Biochemist: An arginine on a loop, beside a helix and a short strand, marks this site on a toxin from Pseudomonadota. The target sequence is: MSTFRLTADAKNDLVEIRRYTLHQWGALQASTYLAELRSTFHLLAESPRLGRARPDVAPGVLSFPHGGHVVYYQTRESVLIVFAVLHKSMVPESHLTSRSPE

The starting 72-residue minibinder is: QDEDDEEDDDEDEEIYEALAQIATMFFRPIRKNGNPELIKELLKLLEYFMKRPTEDSPEDFIKYAKKLLSKQ

Predicted structure:
């Protein structure tokens, strides 16, 4: 499996991450961090089992750390679905209960 | 039940995060140019270490990953 998709919520998470990193560290650091984050999505698409199971979030959900963030995902029909990328200080239950990993 | 550090594996979380970062570093360059069979072996190796991380796992992963990559 080598394909991933981002939900609308996950795309919004990346917009916020880019805005924050751009403001805090400038364009080079923001671009680098986002490129590294996309590389992690590719890694997870190749090997979804690398993540930790997160039944506390929902059945079938996995998480994988990247920098100061945590990638939340599951697989559907051999496609990796990334539905959240949250700062590791965020409480996942309060931020994820309204999201659907389509 | 107790809060004693000897019983707790909180340091495994840091090791897990370090392995995740190292894996992304190794995977990114070989994804473009790597031999598909070596990529499969690298991913198997990575999965092994990430399921049961120990203090030595980051160093061991790097050691074995470099061996795998030198076969290219």
């Amino acid at each position: 499996m080598s394909t991933f998709r981002l939900t609308a919520d996950a795309k919004n998470d990346l917009v916020e991450i880019r805005r924050y990193t751009l403001h805090q560290w400038g364009a080079l650091q923001a671009s680098t961090y986002l490129a590294e984050l996309r590389s992690t999505f590719h890694l997870l698409a190749e090997s979804p089992r690398l993540g930790r199971a997160r039944p506390d979030v929902a059945p079938g959900v996995l998480s994988f750390p990247h920098g100061g963030h945590v990638v939340y995902y599951q697989t559907r029909e051999s496609v990796l679905i990334v539905f959240a990328v949250l700062h590791k200080s965020m409480v996942p239950e309060s931020h994820l209960t309204s999201r659907s990993p389509e | 039940q107790d809060e004693d550090d000897e019983e707790d594996d909180d340091e495994d979380e840091e090791i897990y995060e370090a392995l995740a970062q190292i894996a992304t570093m190794f995977f990114r360059p070989i994804r473009k140019n790597g031999n598909p069979e070596l990529i499969k072996e690298l991913l198997k190796l990575l999965e092994y270490f990430m399921k049961r991380p120990t203090e030595d796992s980051p160093e061991d992963f790097i050691k074995y990953a470099k061996k795998l990559l030198s076969k290219q």

How do they meet?

Structural biologist: Every structure and binding effect here is computed, not measured. The binder's first helix runs from that arginine, target R52, past target F64 and P65 to the target helix around H42. Its second helix covers the target around E46, R49 and L50. Each design is compared with the best so far, the reference.

Biochemist: Does T24L+F27M+L43N raise, lower or preserve binding?

Structural biologist: It sharply lowers predicted binding. In the reference, binder T24 hydrogen-bonds to target T40, F27 lies against target H42, L43 and E46, and the binder's own L43 meets target E46 and S47. The variant has no reliable placement. Losing an aromatic ring and a leucine may cost packing, but the three mutations can't be separated.

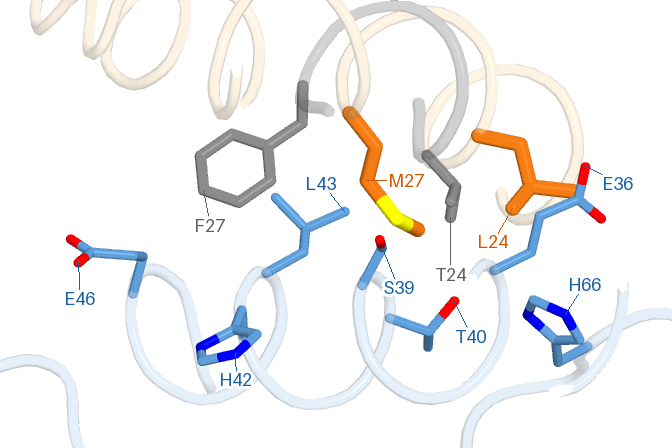
F27M and T24L near target S39, T40, H42 and L43, with old side chains gray, new ones orange and target residues blue. These views use one predicted model apiece and draw its polar contacts as dashes; the text follows the consensus of the predictions, so the two can differ.

Biochemist: If Y16K+A20I+E47L were the only difference from the reference, would binding stay the same?

Structural biologist: No, it is predicted to fall steeply. Binder Y16 hydrogen-bonds to the backbone of target L50 and R52 and rests on R52 and P65. Binder A20 fits against target F64 and P65, and E47 forms a salt bridge with target R49. The new contacts are uncertain, but the ring and the acid are gone, and isoleucine may crowd alanine's space.

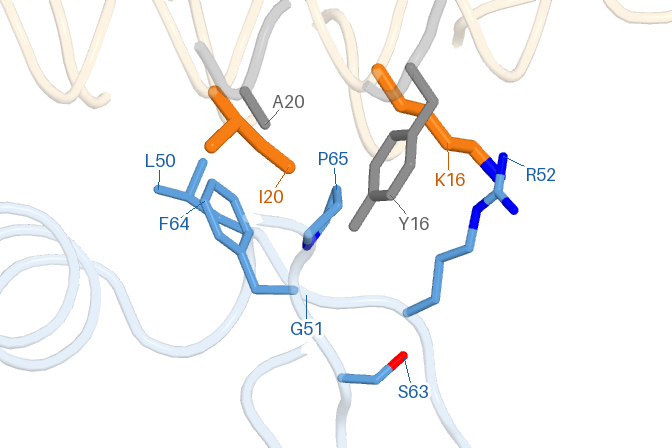
Y16K and A20I, laid onto the earlier pose, near target L50, R52, F64 and P65.

Biochemist: Does P36R+I39L weaken or strengthen binding?

Structural biologist: It strengthens it in the model, and becomes the reference. Neither original residue, both in the second helix, holds a steady target contact. Now R36 forms a salt bridge with target E46, which L39 grazes. The added charge pair is the likelier explanation, though neither mutation appears alone.

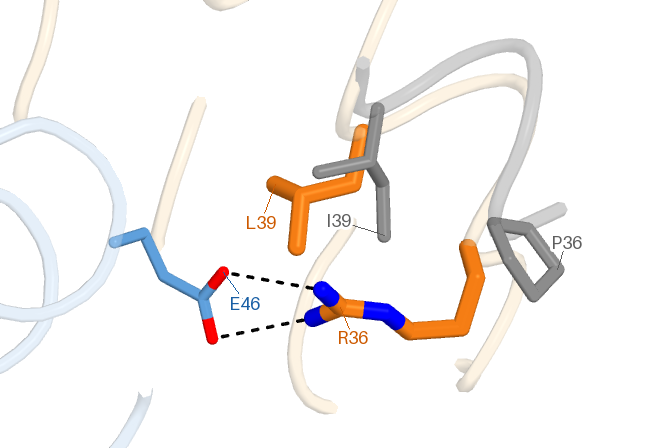
P36R and I39L beside target E46.

Biochemist: Is binding lower or higher after Y16H+F27W?

Structural biologist: Much lower, by prediction, with no dependable bound arrangement. Histidine may be too short for tyrosine's hydrogen bonds to the target backbone, and tryptophan too bulky for phenylalanine's place against target H42, L43 and E46.

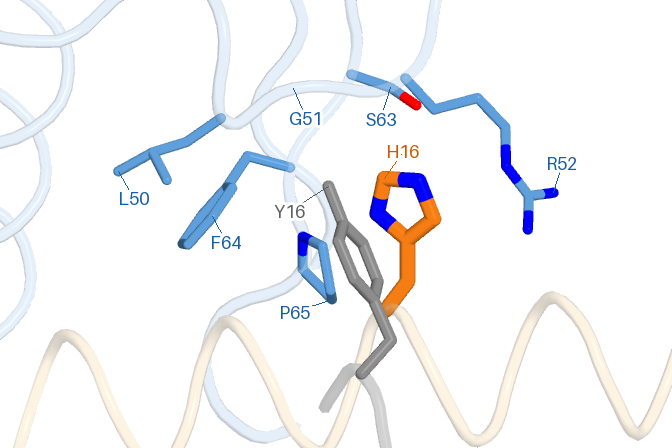
Y16H near target L50, R52 and P65.

Biochemist: Does R31Q+L39F show enhanced affinity over the reference?

Structural biologist: No, computed affinity is greatly diminished. Binder R31 leans on target H42 and L39 only brushes target E46, while the variant's position is unresolved. Glutamine gives up reach and charge, and phenylalanine might crowd the nearby salt bridge.

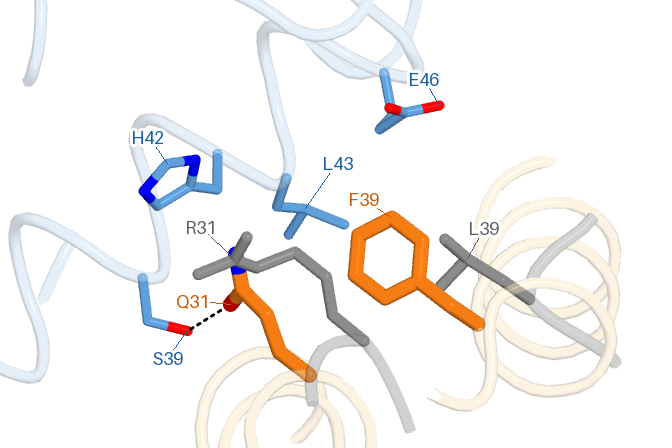
R31Q and L39F near target H42 and E46.

Biochemist: What does R36F+L43D do to binding?

Structural biologist: It lowers predicted binding severely, leaving no trustworthy pose. Phenylalanine cannot replace R36's salt bridge to target E46. Aspartate also puts a negative charge where binder L43 lightly touches target L43, E46 and S47, so repulsion is plausible.

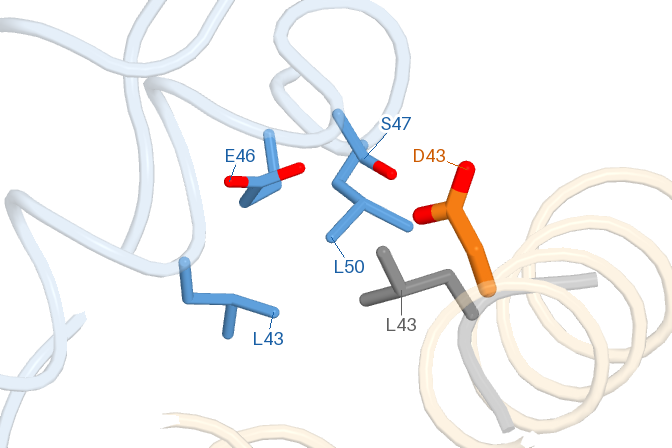
Binder L43D, laid onto the earlier pose, near target L43, E46, S47 and L50.

Biochemist: Would binding remain the same with just E13Q+D60E?

Structural biologist: No, it is expected to increase, and both mutations carry forward. Binder position 13 trades its salt bridge with target R52 for a hydrogen bond, while position 60, in the third helix, has no steady contact either way. Binder T24 now rests on target T40 without hydrogen-bonding, and L46 loses touch with target L43. These contacts don't readily explain the gain.

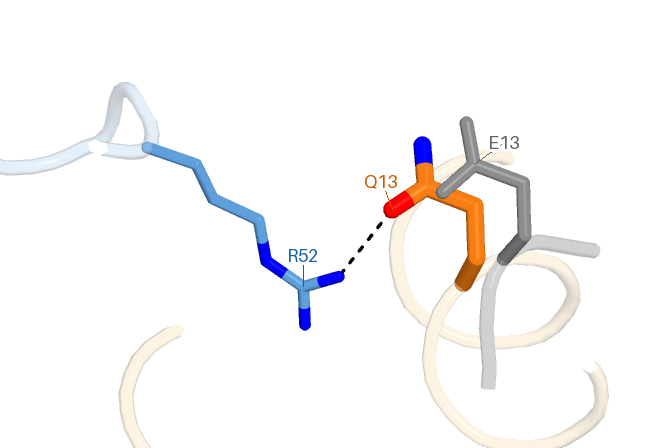
E13Q beside target R52.

Biochemist: Does D9E+T24L weaken or strengthen binding?

Structural biologist: It strengthens modelled binding, giving a new reference. Binder position 9 makes no lasting contact before or after. Where T24 met target T40, L24 lies against target E36 and S39. Binder R28 gains a hydrogen bond to target S39, and L46 regains target L43. Leucine may cover this helix better, though D9E could contribute.

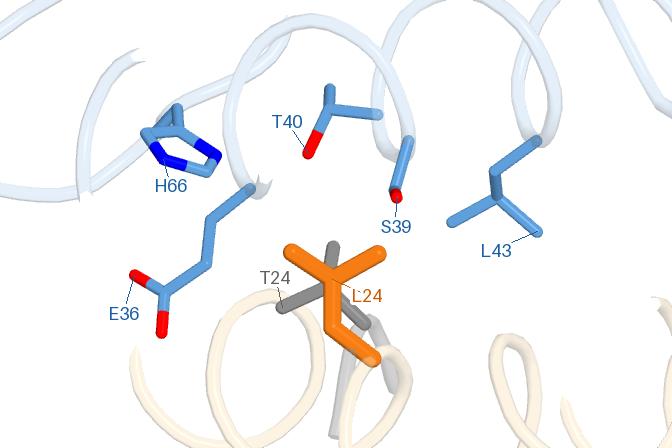
T24L near target E36, S39 and T40.

Biochemist: Is binding lower or higher after L24T+L46A?

Structural biologist: Neither; the prediction is essentially the same, so the reference stays. Binder T24 returns to target T40, and R28 loses its hydrogen bond. A46 keeps leucine's contact with target L50 but not with target L43, while binder M50 picks up target L50. Both mutations may be mild, or their effects may cancel.

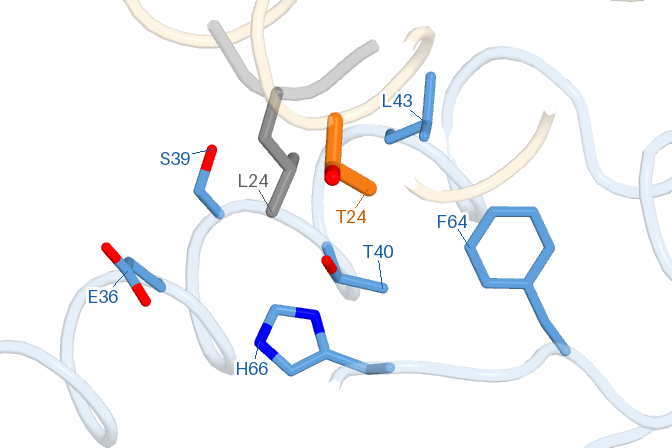
L24T near target E36, S39 and T40.

Biochemist: Does R28H+R36Y improve on the reference's affinity?

Structural biologist: No, predicted affinity drops a long way, and the binder can't be placed confidently. The arginines serve target S39 and E46 respectively. Neither ring offers their flexible reach or dependable positive charge, which may explain the loss.

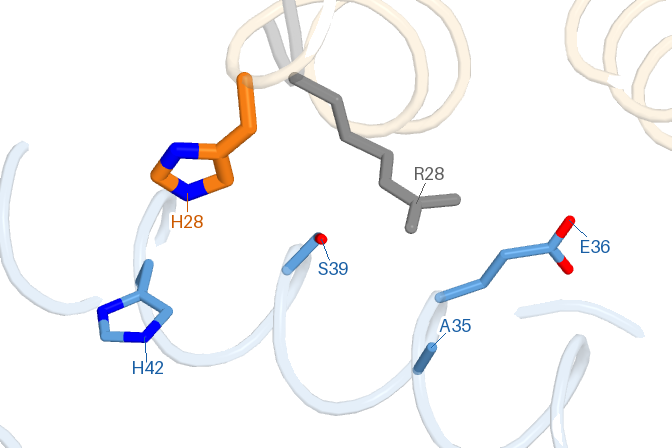
R28H near target A35, E36, S39 and H42.

Biochemist: Does L24S+L39M raise, lower or preserve binding?

Structural biologist: It lowers it greatly in the model. Binder M39 sits more fully against target E46 than leucine does. However, S24 only skims target E36, T40 and H66, replacing leucine's packing on E36 and S39, and binder R28 loses its hydrogen bond. Since threonine seems tolerable at 24, serine may offer too little nonpolar surface.

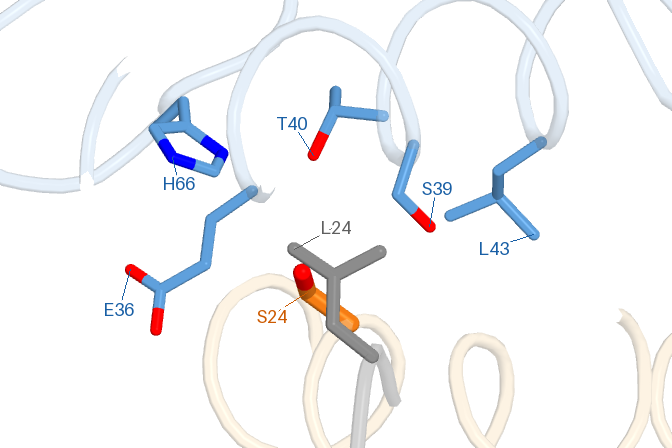
L24S near target E36, S39, T40 and H66.

Biochemist: If only R28S+R36M changed, would binding hold steady?

Structural biologist: No, computed binding decreases heavily, with no clear pose. Serine is probably too short to reach target S39 as R28 does, and methionine has no charge to pair with target E46.

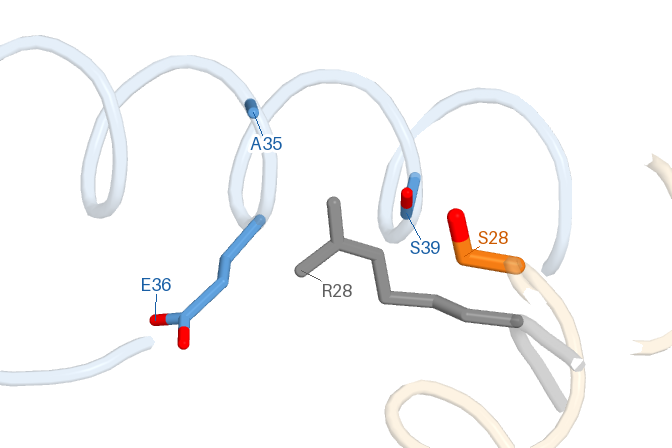
R28S near target A35, E36 and S39.

Biochemist: Does E17H+F27L weaken or strengthen binding?

Structural biologist: It weakens predicted binding drastically. Binder E17 rests on target P65 and pairs with target K88, a salt bridge histidine cannot make. Leucine lacks the flat face F27 presents to the target helix. Either loss could matter, and the new contacts are unresolved.

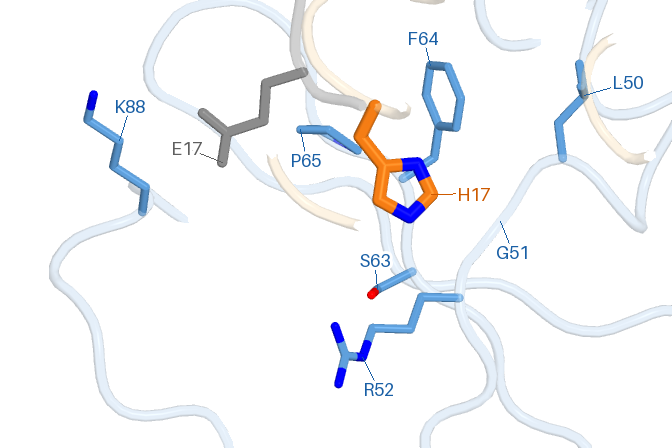
E17H near target P65 and K88.

Biochemist: Is binding lower or higher after E11K+K44R+Q72N?

Structural biologist: Far lower, as computed, and the binder's placement becomes uncertain. None of these binder positions steadily touches the target in the reference, so contacts don't explain it. The charge reversal at 11 might act indirectly.

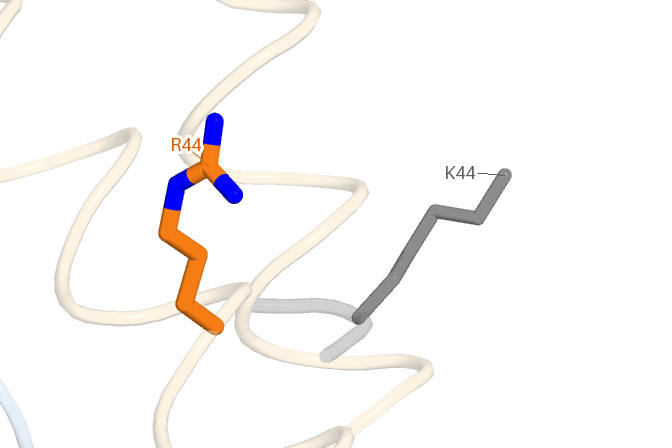
K44R, laid onto the earlier pose, with no target residue close enough to be drawn.

Biochemist: Does A23E+R28L show enhanced affinity?

Structural biologist: No, expected affinity is much diminished, without a reliable pose. Binder A23 just reaches target L43, so glutamate might push a charge against a nonpolar surface. Leucine also cannot supply R28's hydrogen bond to target S39.

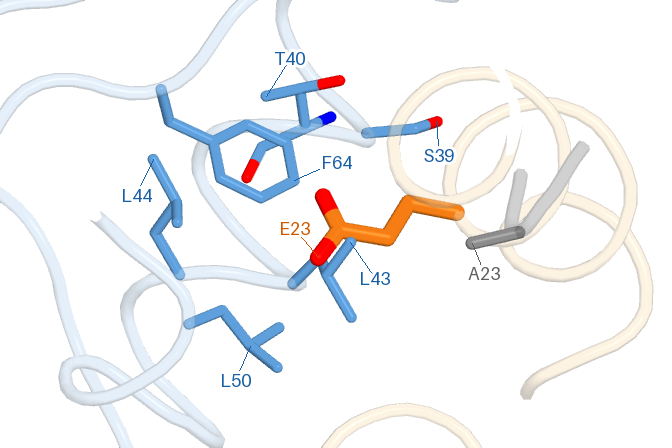
A23E, laid onto the earlier pose, near target T40, L43 and F64.

Biochemist: How does R36H+L46I affect binding?

Structural biologist: It sharply lowers predicted binding, and no convincing complex emerges. Histidine probably forfeits the salt bridge to target E46. Isoleucine branches nearer the backbone than leucine and may fit differently against target L43 and L50.

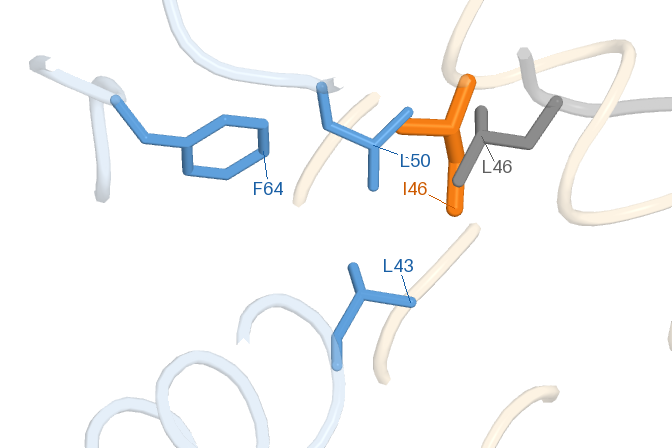
L46I near target L43, L50 and F64.

Biochemist: With D2M+L46A+I62E as the only difference, would binding remain the same?

Structural biologist: No, it is predicted to increase, and all three are kept. Binder positions 2, in a loop, and 62, in the third helix, have no steady target contact in either form. A46 retains target L50 but lets go of target L43. Binder M50 gains target L50, and R28 adds a salt bridge to target E36. The smaller alanine may let the helices settle differently, but L46A with L24T brings no gain, so it can't take sole credit.

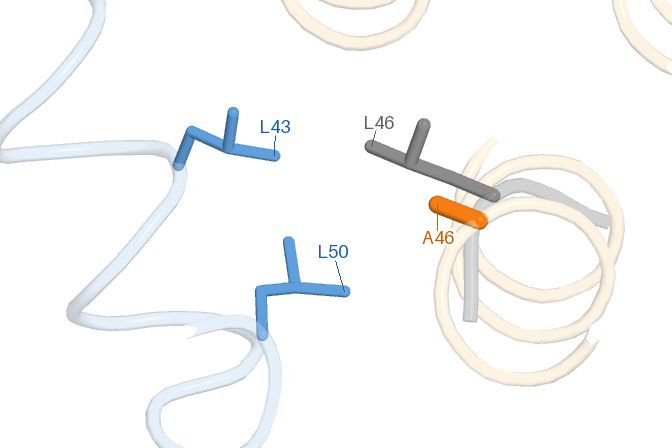
L46A beside target L43 and L50.

Biochemist: Which design is best overall?

Structural biologist: That one, with predicted binding far better than the start. It carries D2M+D9E+E13Q+T24L+P36R+I39L+L46A+D60E+I62E, and its sequence is: QMEDDEEDEDEDQEIYEALAQIALMFFRPIRKNGNRELLKELLKLAEYFMKRPTEDSPEEFEKYAKKLLSKQ

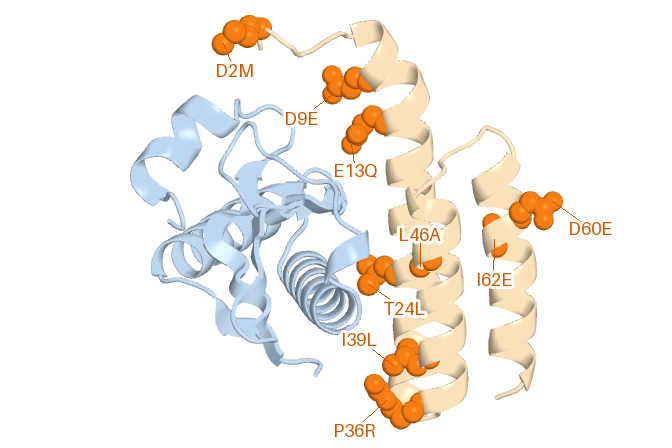
The whole final complex, with the target pale blue, the binder pale orange and side chains that differ from the start as orange spheres.

Biochemist: What does this target want from a binder?

Structural biologist: The predictions favor a largely nonpolar center ringed by polar partners. On the binder's first helix, that means tyrosine at 16 for the backbone of target L50 and R52, a small residue at 20 against target F64 and P65, leucine or perhaps threonine at 24 near target T40, and phenylalanine at 27 over target H42, L43 and E46. On the second helix, L43 meets target E46, while A46 and M50 cover target L50.

Around that center, they favor binder arginines at 28 for target E36 and S39, at 31 for target H42, and at 36 for target E46. Binder acids D12, E17 and E47 pair with target R52, K88 and R49 respectively, and Q13 hydrogen-bonds to target R52.

They disfavor designs that replace Y16, F27 or those arginines, put acids at binder 23 or 43, or shrink 24 to serine. Each warning comes from combined mutations, so the share of any single position remains an inference.